Refining a minibinder against flagellar assembly factor FliW

A phenylalanine in a loop near the C-terminus of the bacterial flagellar assembly factor FliW marks the site, with side chains from two helices of an 84-residue minibinder gathered around it. All structures and binding effects described here are predicted by computation, and none has been measured.

Target sequence: MAQAAMKIEEGTPTITLQTSRFGRISVDPEKIITVTSAFPGFPESRRFVLRQHSSKSPFMWLQSLDNPELAFVVIQASRLVPQYQPDLPTAALRELGDPENSKLELLLILAIPQGKPEQMTANLLGPVVLNPVSQLAKQILLDPNKFDAAWPVFEPEEN

Starting binder sequence: GKMTEKELLEKAEEIVEKAEKNFDPDNVDEEKQDKVYEELLELGKKHKSKKVLKIALLAAAWPLYGPLVIFAASKKLIKEYLKN

Backbone model:
Amino acid sequence: MAQAAMKIEEGTPTITLQTSRFGRISVDPEKIITVTSAFPGFPESRRFVLRQHSSKSPFMWLQSLDNPELAFVVIQASRLVPQYQPDLPTAALRELGDPENSKLELLLILAIPQGKPEQMTANLLGPVVLNPVSQLAKQILLDPNKFDAAWPVFEPEEN
Amino acid sequence: GKMTEKELLEKAEEIVEKAEKNFDPDNVDEEKQDKVYEELLELGKKHKSKKVLKIALLAAAWPLYGPLVIFAASKKLIKEYLKN
Repeated sequence: MAQAAMKIEEGTPTITLQTSRFGRISVDPEKIITVTSAFPGFPESRRFVLRQHSSKSPFMWLQSLDNPELAFVVIQASRLVPQYQPDLPTAALRELGDPENSKLELLLILAIPQGKPEQMTANLLGPVVLNPVSQLAKQILLDPNKFDAAWPVFEPEEN
Repeated sequence: GKMTEKELLEKAEEIVEKAEKNFDPDNVDEEKQDKVYEELLELGKKHKSKKVLKIALLAAAWPLYGPLVIFAASKKLIKEYLKN
């Protein structure tokens, strides 16, 4: 398993990471996101970084520092579904260090079919909830009777 | 004046087609590709069009799929929206 390597340079420490998608990248340790519980299917991936291709694009990669092959494509929920305001469990708010729910960001994991961007879906059932101050995050499973795990991003909405 | 949703979708199609016509596959200009997203975003925001905003979002995915796939998908999406 590849391990991120920390390289200390004068004034600003960085961590160097090999990734299958982006090659070798340097990460600011203060930007490392730690999940408080592992994603299903990826028990050893606990540290991630958000990476954008362009400062203008709403799409981001949630790249694992523990598994060079693992990255989720994510988007802030407010950029896709502004009315998406799920109730979060109080225990989760405390776990993430934001008991007043004043600073949490909701990231939606996207499923991206190869070559068919118009068939993209968003996981509204299991948002990744991030406290950008503590840099803690957790995927929270919501009520499957209320939220769609494969919400079709580009399907026409009802009138 | 005020534009109908059909007129907005046709304008979005013009933006995509102009960008595709001017696209050089041997020299991808990232700023020009981001500009397609920005133009569509401004159009959708100005007229509060949810469909145009979704087309803008698709155009923003060009770093994930490459510009050619995004041009084709954007035109397909616009045609689907015009049918409804």

Mutations are always in the binder. Each variant is built on and compared with the reference, the best design so far.

The first variant combines Y37R and Y65H. Binder Y37 lies against target K56 and P58 and hydrogen-bonds to R79, while binder Y65 rests on target I112, G115 and P117 and bonds to the P113 backbone. The pair scores far below the reference. No reliable bound arrangement emerges, so the new contacts are unknown and neither mutation can be singled out.

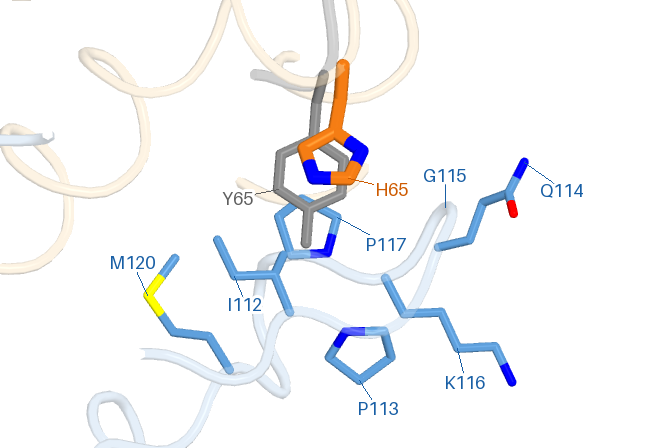
Y65H beside target I112, P113, G115 and P117, with the old side chain gray, the new one orange and target residues blue. Each close-up shows one of several predicted models, with close polar atoms joined by dashes; a bond that most other predictions lack is treated as absent in the text.

L57F replaces a leucine in binder helix 3 that touches target F59 and F154. The variant scores about level with the reference and is not kept. The ring meets target P58, R79 and L80 instead, and binder L64 loses target F59 and V73, which suggests an even trade of packing.

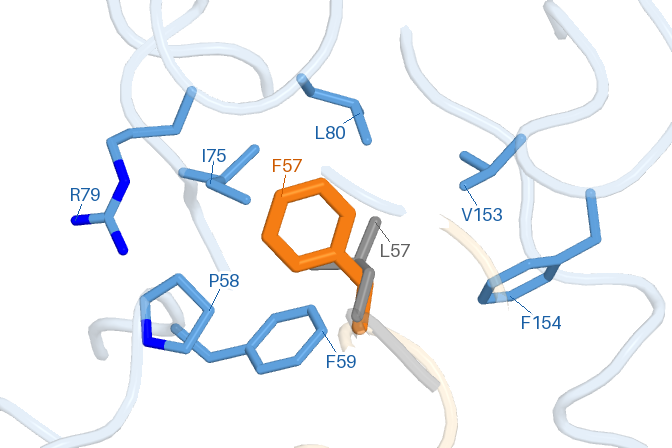
L57F among target P58, F59, R79, L80 and F154.

K50Y removes a helix 3 lysine that forms a salt bridge with target E157. This scores far below the reference. The tyrosine only grazes E157, and binder Y65 loses contact with target G115. The missing charge, the bulky ring or both could be responsible.

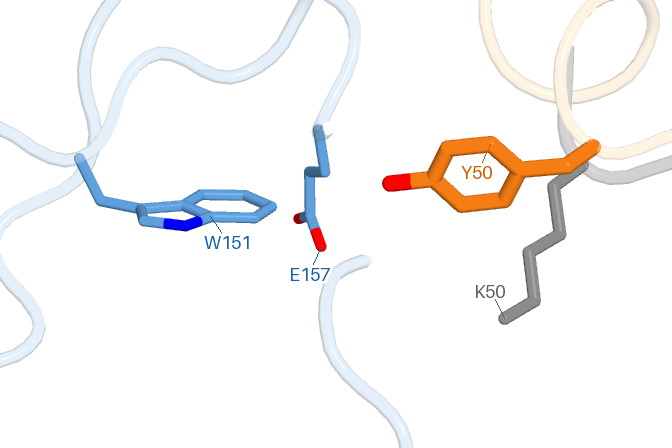
K50Y near target W151 and E157.

E30Q and D34Q neutralize two acids in helix 2, where E30 brushes target H53 and D34 hydrogen-bonds to target S54. Together they score far below the reference. Q30 takes over the bond to S54, and Q34 skims target S55, K56 and S57. Losing negative charge near that lysine may matter, though the two effects cannot be separated.

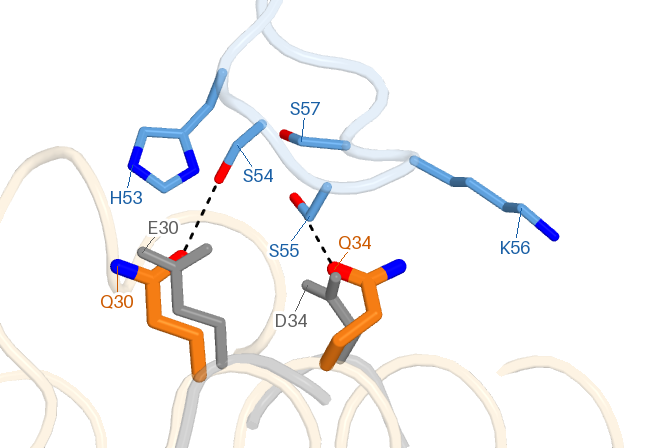
E30Q and D34Q along the target loop from H53 to S57.

K50H again replaces the lysine paired with target E157. It scores on a par with the reference, which stays. The histidine makes no lasting target contact, so the salt bridge appears dispensable, and the K50Y penalty more likely comes from tyrosine itself.

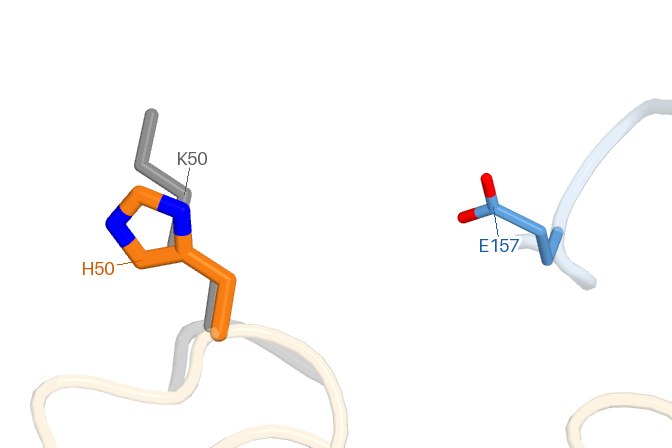
K50H near target E157.

D34T changes only the aspartate bonded to target S54. The result is essentially a tie, and the mutation is set aside. Threonine leans on target K56, perhaps making up for the hydrogen bond. A charge at this position does not seem essential.

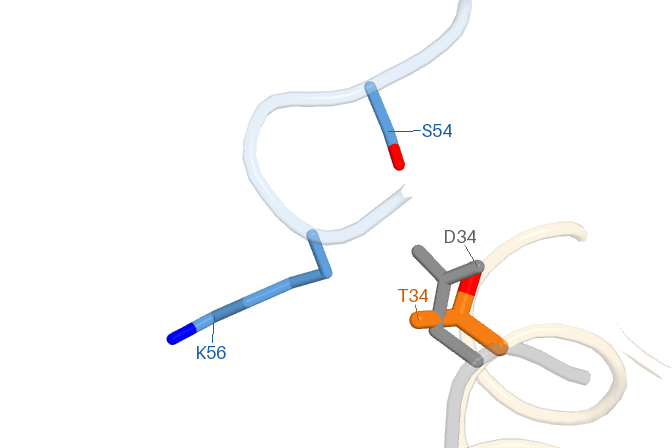
D34T beside target S54 and K56.

N84Q lengthens the binder's C-terminal residue, which has no consistent target contact. The variant scores above the reference and takes its place. The extra methylene may help glutamine reach target P156, but the touch is too light to explain the gain fully.

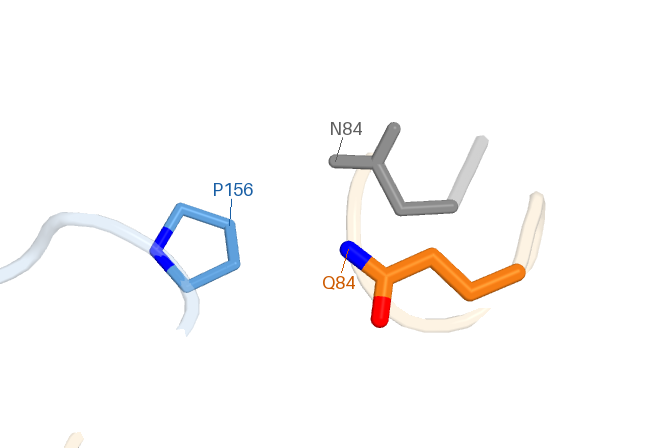
N84Q near target P156.

Y65E puts an acid in place of the helix 3 tyrosine, which in this reference covers the target loop from I112 to P117 and bonds to the P113 backbone. It scores above the reference and is carried forward with N84Q. Glutamate still contacts target I112 and P117 and hydrogen-bonds to the G115 backbone. Elsewhere, binder D34 gains target K56, while binder K54 gains target F154 and a salt bridge to E157. A carboxylate is a good acceptor for a backbone NH, which may suit this loop better than broad aromatic cover.

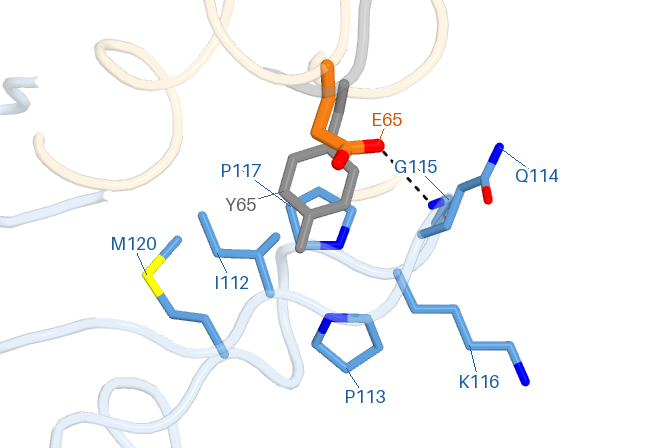
Y65E against the target loop from I112 to P117.

L57W brings a larger ring to the leucine position facing target F59 and F154. This variant scores below the reference. Tryptophan contacts target L80 instead, and polar links from binder E30, K54 and A60 to target H53, E157 and S57 disappear. Since phenylalanine is tolerated, the indole's extra bulk may be enough to shift the binder.

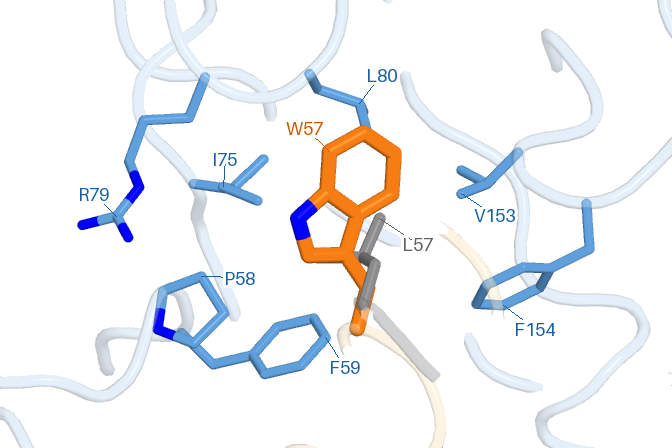
L57W among target F59, L80 and F154.

A60W and E65F come together. Binder A60 sits against target P58 and F59, with a backbone hydrogen bond to S57, and binder E65 holds target I112, P117 and the G115 backbone. The combination scores below the reference. W60 keeps the backbone bond and spreads over target K56, S57, P58 and R79, while F65 retains the packing without the hydrogen bond. Binder D34 and E38 lose contacts at target S54 and K56. Either crowding of that loop or the missing G115 bond could account for the drop.

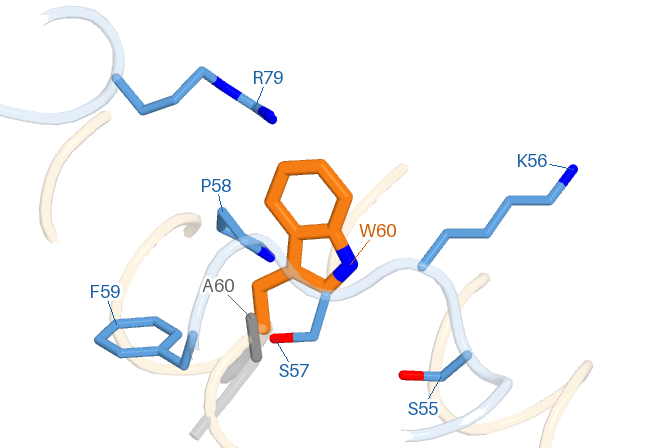
A60W beside target K56, S57, P58, F59 and R79.

E38D shortens the helix 2 acid paired with target K56, while V69E replaces a helix 4 valine resting on target G115 and P117. The variant scores about the same as the reference and is not adopted. D38 preserves the salt bridge, and E69 makes only glancing contact. Either acid apparently reaches the lysine, although opposing effects could be cancelling.

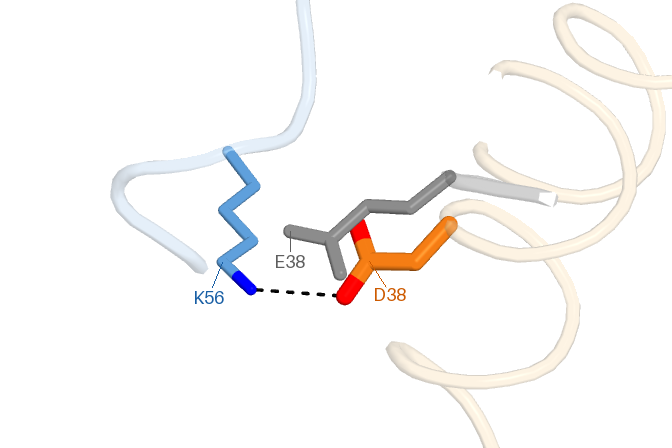
E38D beside target K56.

Y81V removes a helix 4 tyrosine that hydrogen-bonds to the backbone of target F154. It scores below the reference. Valine finds no stable target contact, and binder K54 loses its salt bridge to target E157. The tyrosine's reach and hydroxyl probably help secure this end of the site.

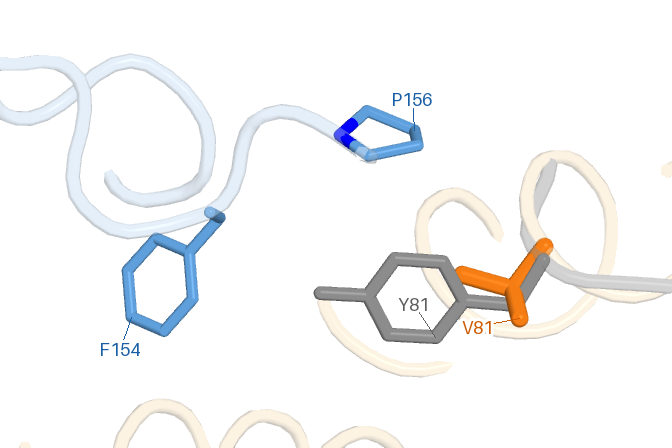
Y81V near target F154 and P156.

L58H alters a helix 3 leucine nestled among target P117, E118 and F154. The histidine variant scores below the reference. It keeps those neighbors and adds a hydrogen bond to the E118 backbone, and binder Y37 gains one to target R79, but binder K54 again loses its salt bridge. The cost of burying a polar ring between proline and phenylalanine may outweigh the new bonds.

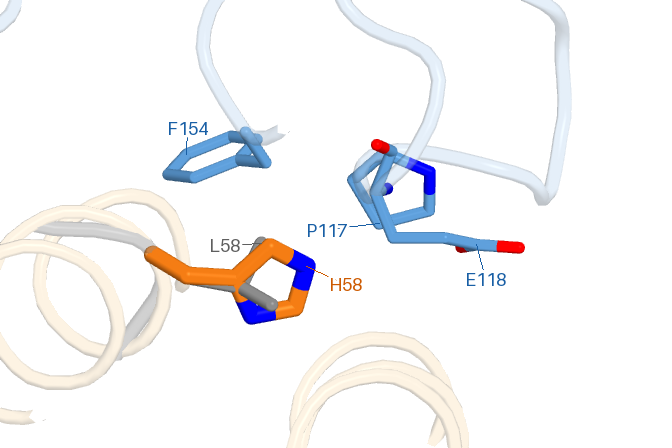
L58H among target P117, E118 and F154.

V69F and K76Y put rings on helix 4, where V69 touches target G115 and P117 and K76 forms a salt bridge with target E118. They score far below the reference. F69 keeps only G115, and Y76 touches E118 without pairing charges. Either loss, or the added bulk, could be the cause.

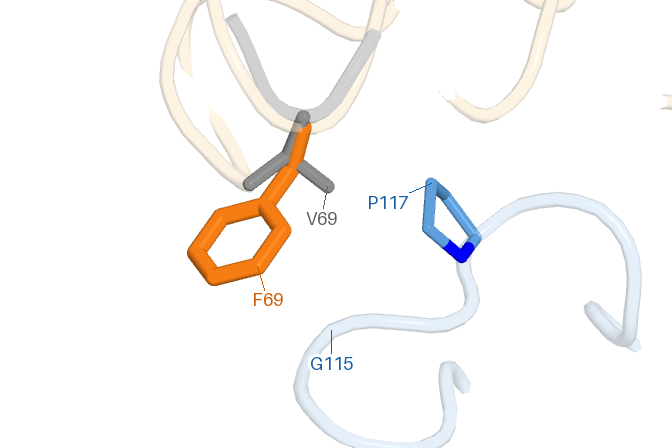
V69F beside target G115 and P117.

Q33M and D34E change neighbors in helix 2. Q33 has no regular target partner, while D34 bonds to target S54 and touches K56. This pair scores above the reference, and both are kept. M33 also lacks a steady partner, and E34 retains the S54 bond. Binder L57 gains target P58, while binder E30 loses packing on target H53 and binder A60 its bond to target S57. The helices may settle differently, but the contacts offer no clear explanation and neither mutation can take sole credit.

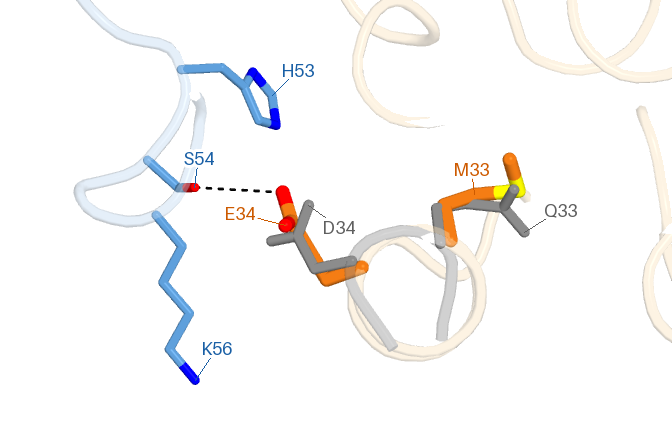
Q33M and D34E near target H53, S54 and K56.

E30Y and A61T replace a glutamate that hydrogen-bonds to target H53 and an alanine lying against target F59. The variant scores far below the reference. Y30 makes no persistent contact, while T61 still meets F59. Contacts form at target K56, but binder K54, L57 and W62 lose their links to target E155, P58 and H53. The lost grip on H53 or a branched side chain crowding F59 may be to blame.

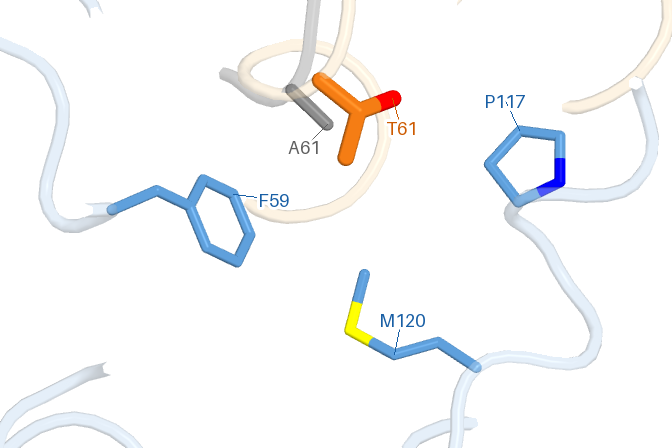
A61T near target F59, P117 and M120.

The best design overall carries Q33M, D34E, Y65E and N84Q. It scores far above the starting binder, and its interface is predicted with confidence.

Final binder sequence: GKMTEKELLEKAEEIVEKAEKNFDPDNVDEEKMEKVYEELLELGKKHKSKKVLKIALLAAAWPLEGPLVIFAASKKLIKEYLKQ

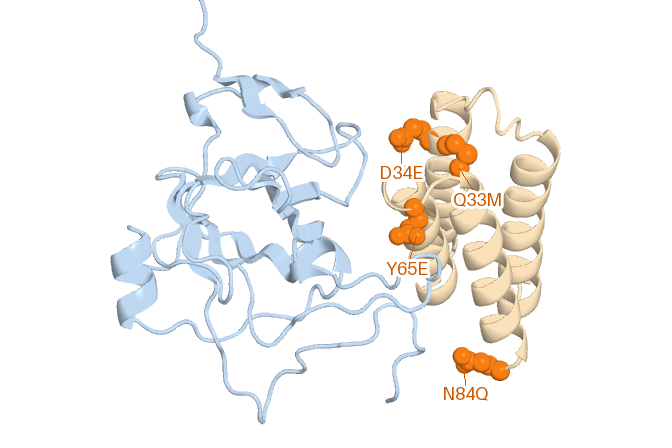
The final complex, with the target pale blue, the binder pale orange and the side chains of Q33M, D34E, Y65E and N84Q as orange spheres.

Against FliW, the predictions favor a compact nonpolar center on binder helix 3. Leucines at 57 and 58 meet target F154, alanines at 60 and 61 sit against target F59, and binder L64, never varied, covers target F59, W61 and V73. Around this center they favor glutamate at 65 for the target G115 backbone, tyrosine at 81 for the target F154 backbone, and glutamine at 84 beside target P156. Methionine at 33 and glutamate at 34 are favored as a pair. On less direct evidence, they also support keeping binder E30 by target H53, Y37 on target P58, an acid at 38 for target K56, and K76 opposite target E118.

The predictions disfavor tyrosine at binder position 50, tryptophan at 57, histidine at 58 and valine at 81, along with the paired changes that bring aromatic rings to 30, 60, 65, 69 or 76. On this loop-rich surface, a flexible polar side chain at the rim tends to fare better in the models than an added ring.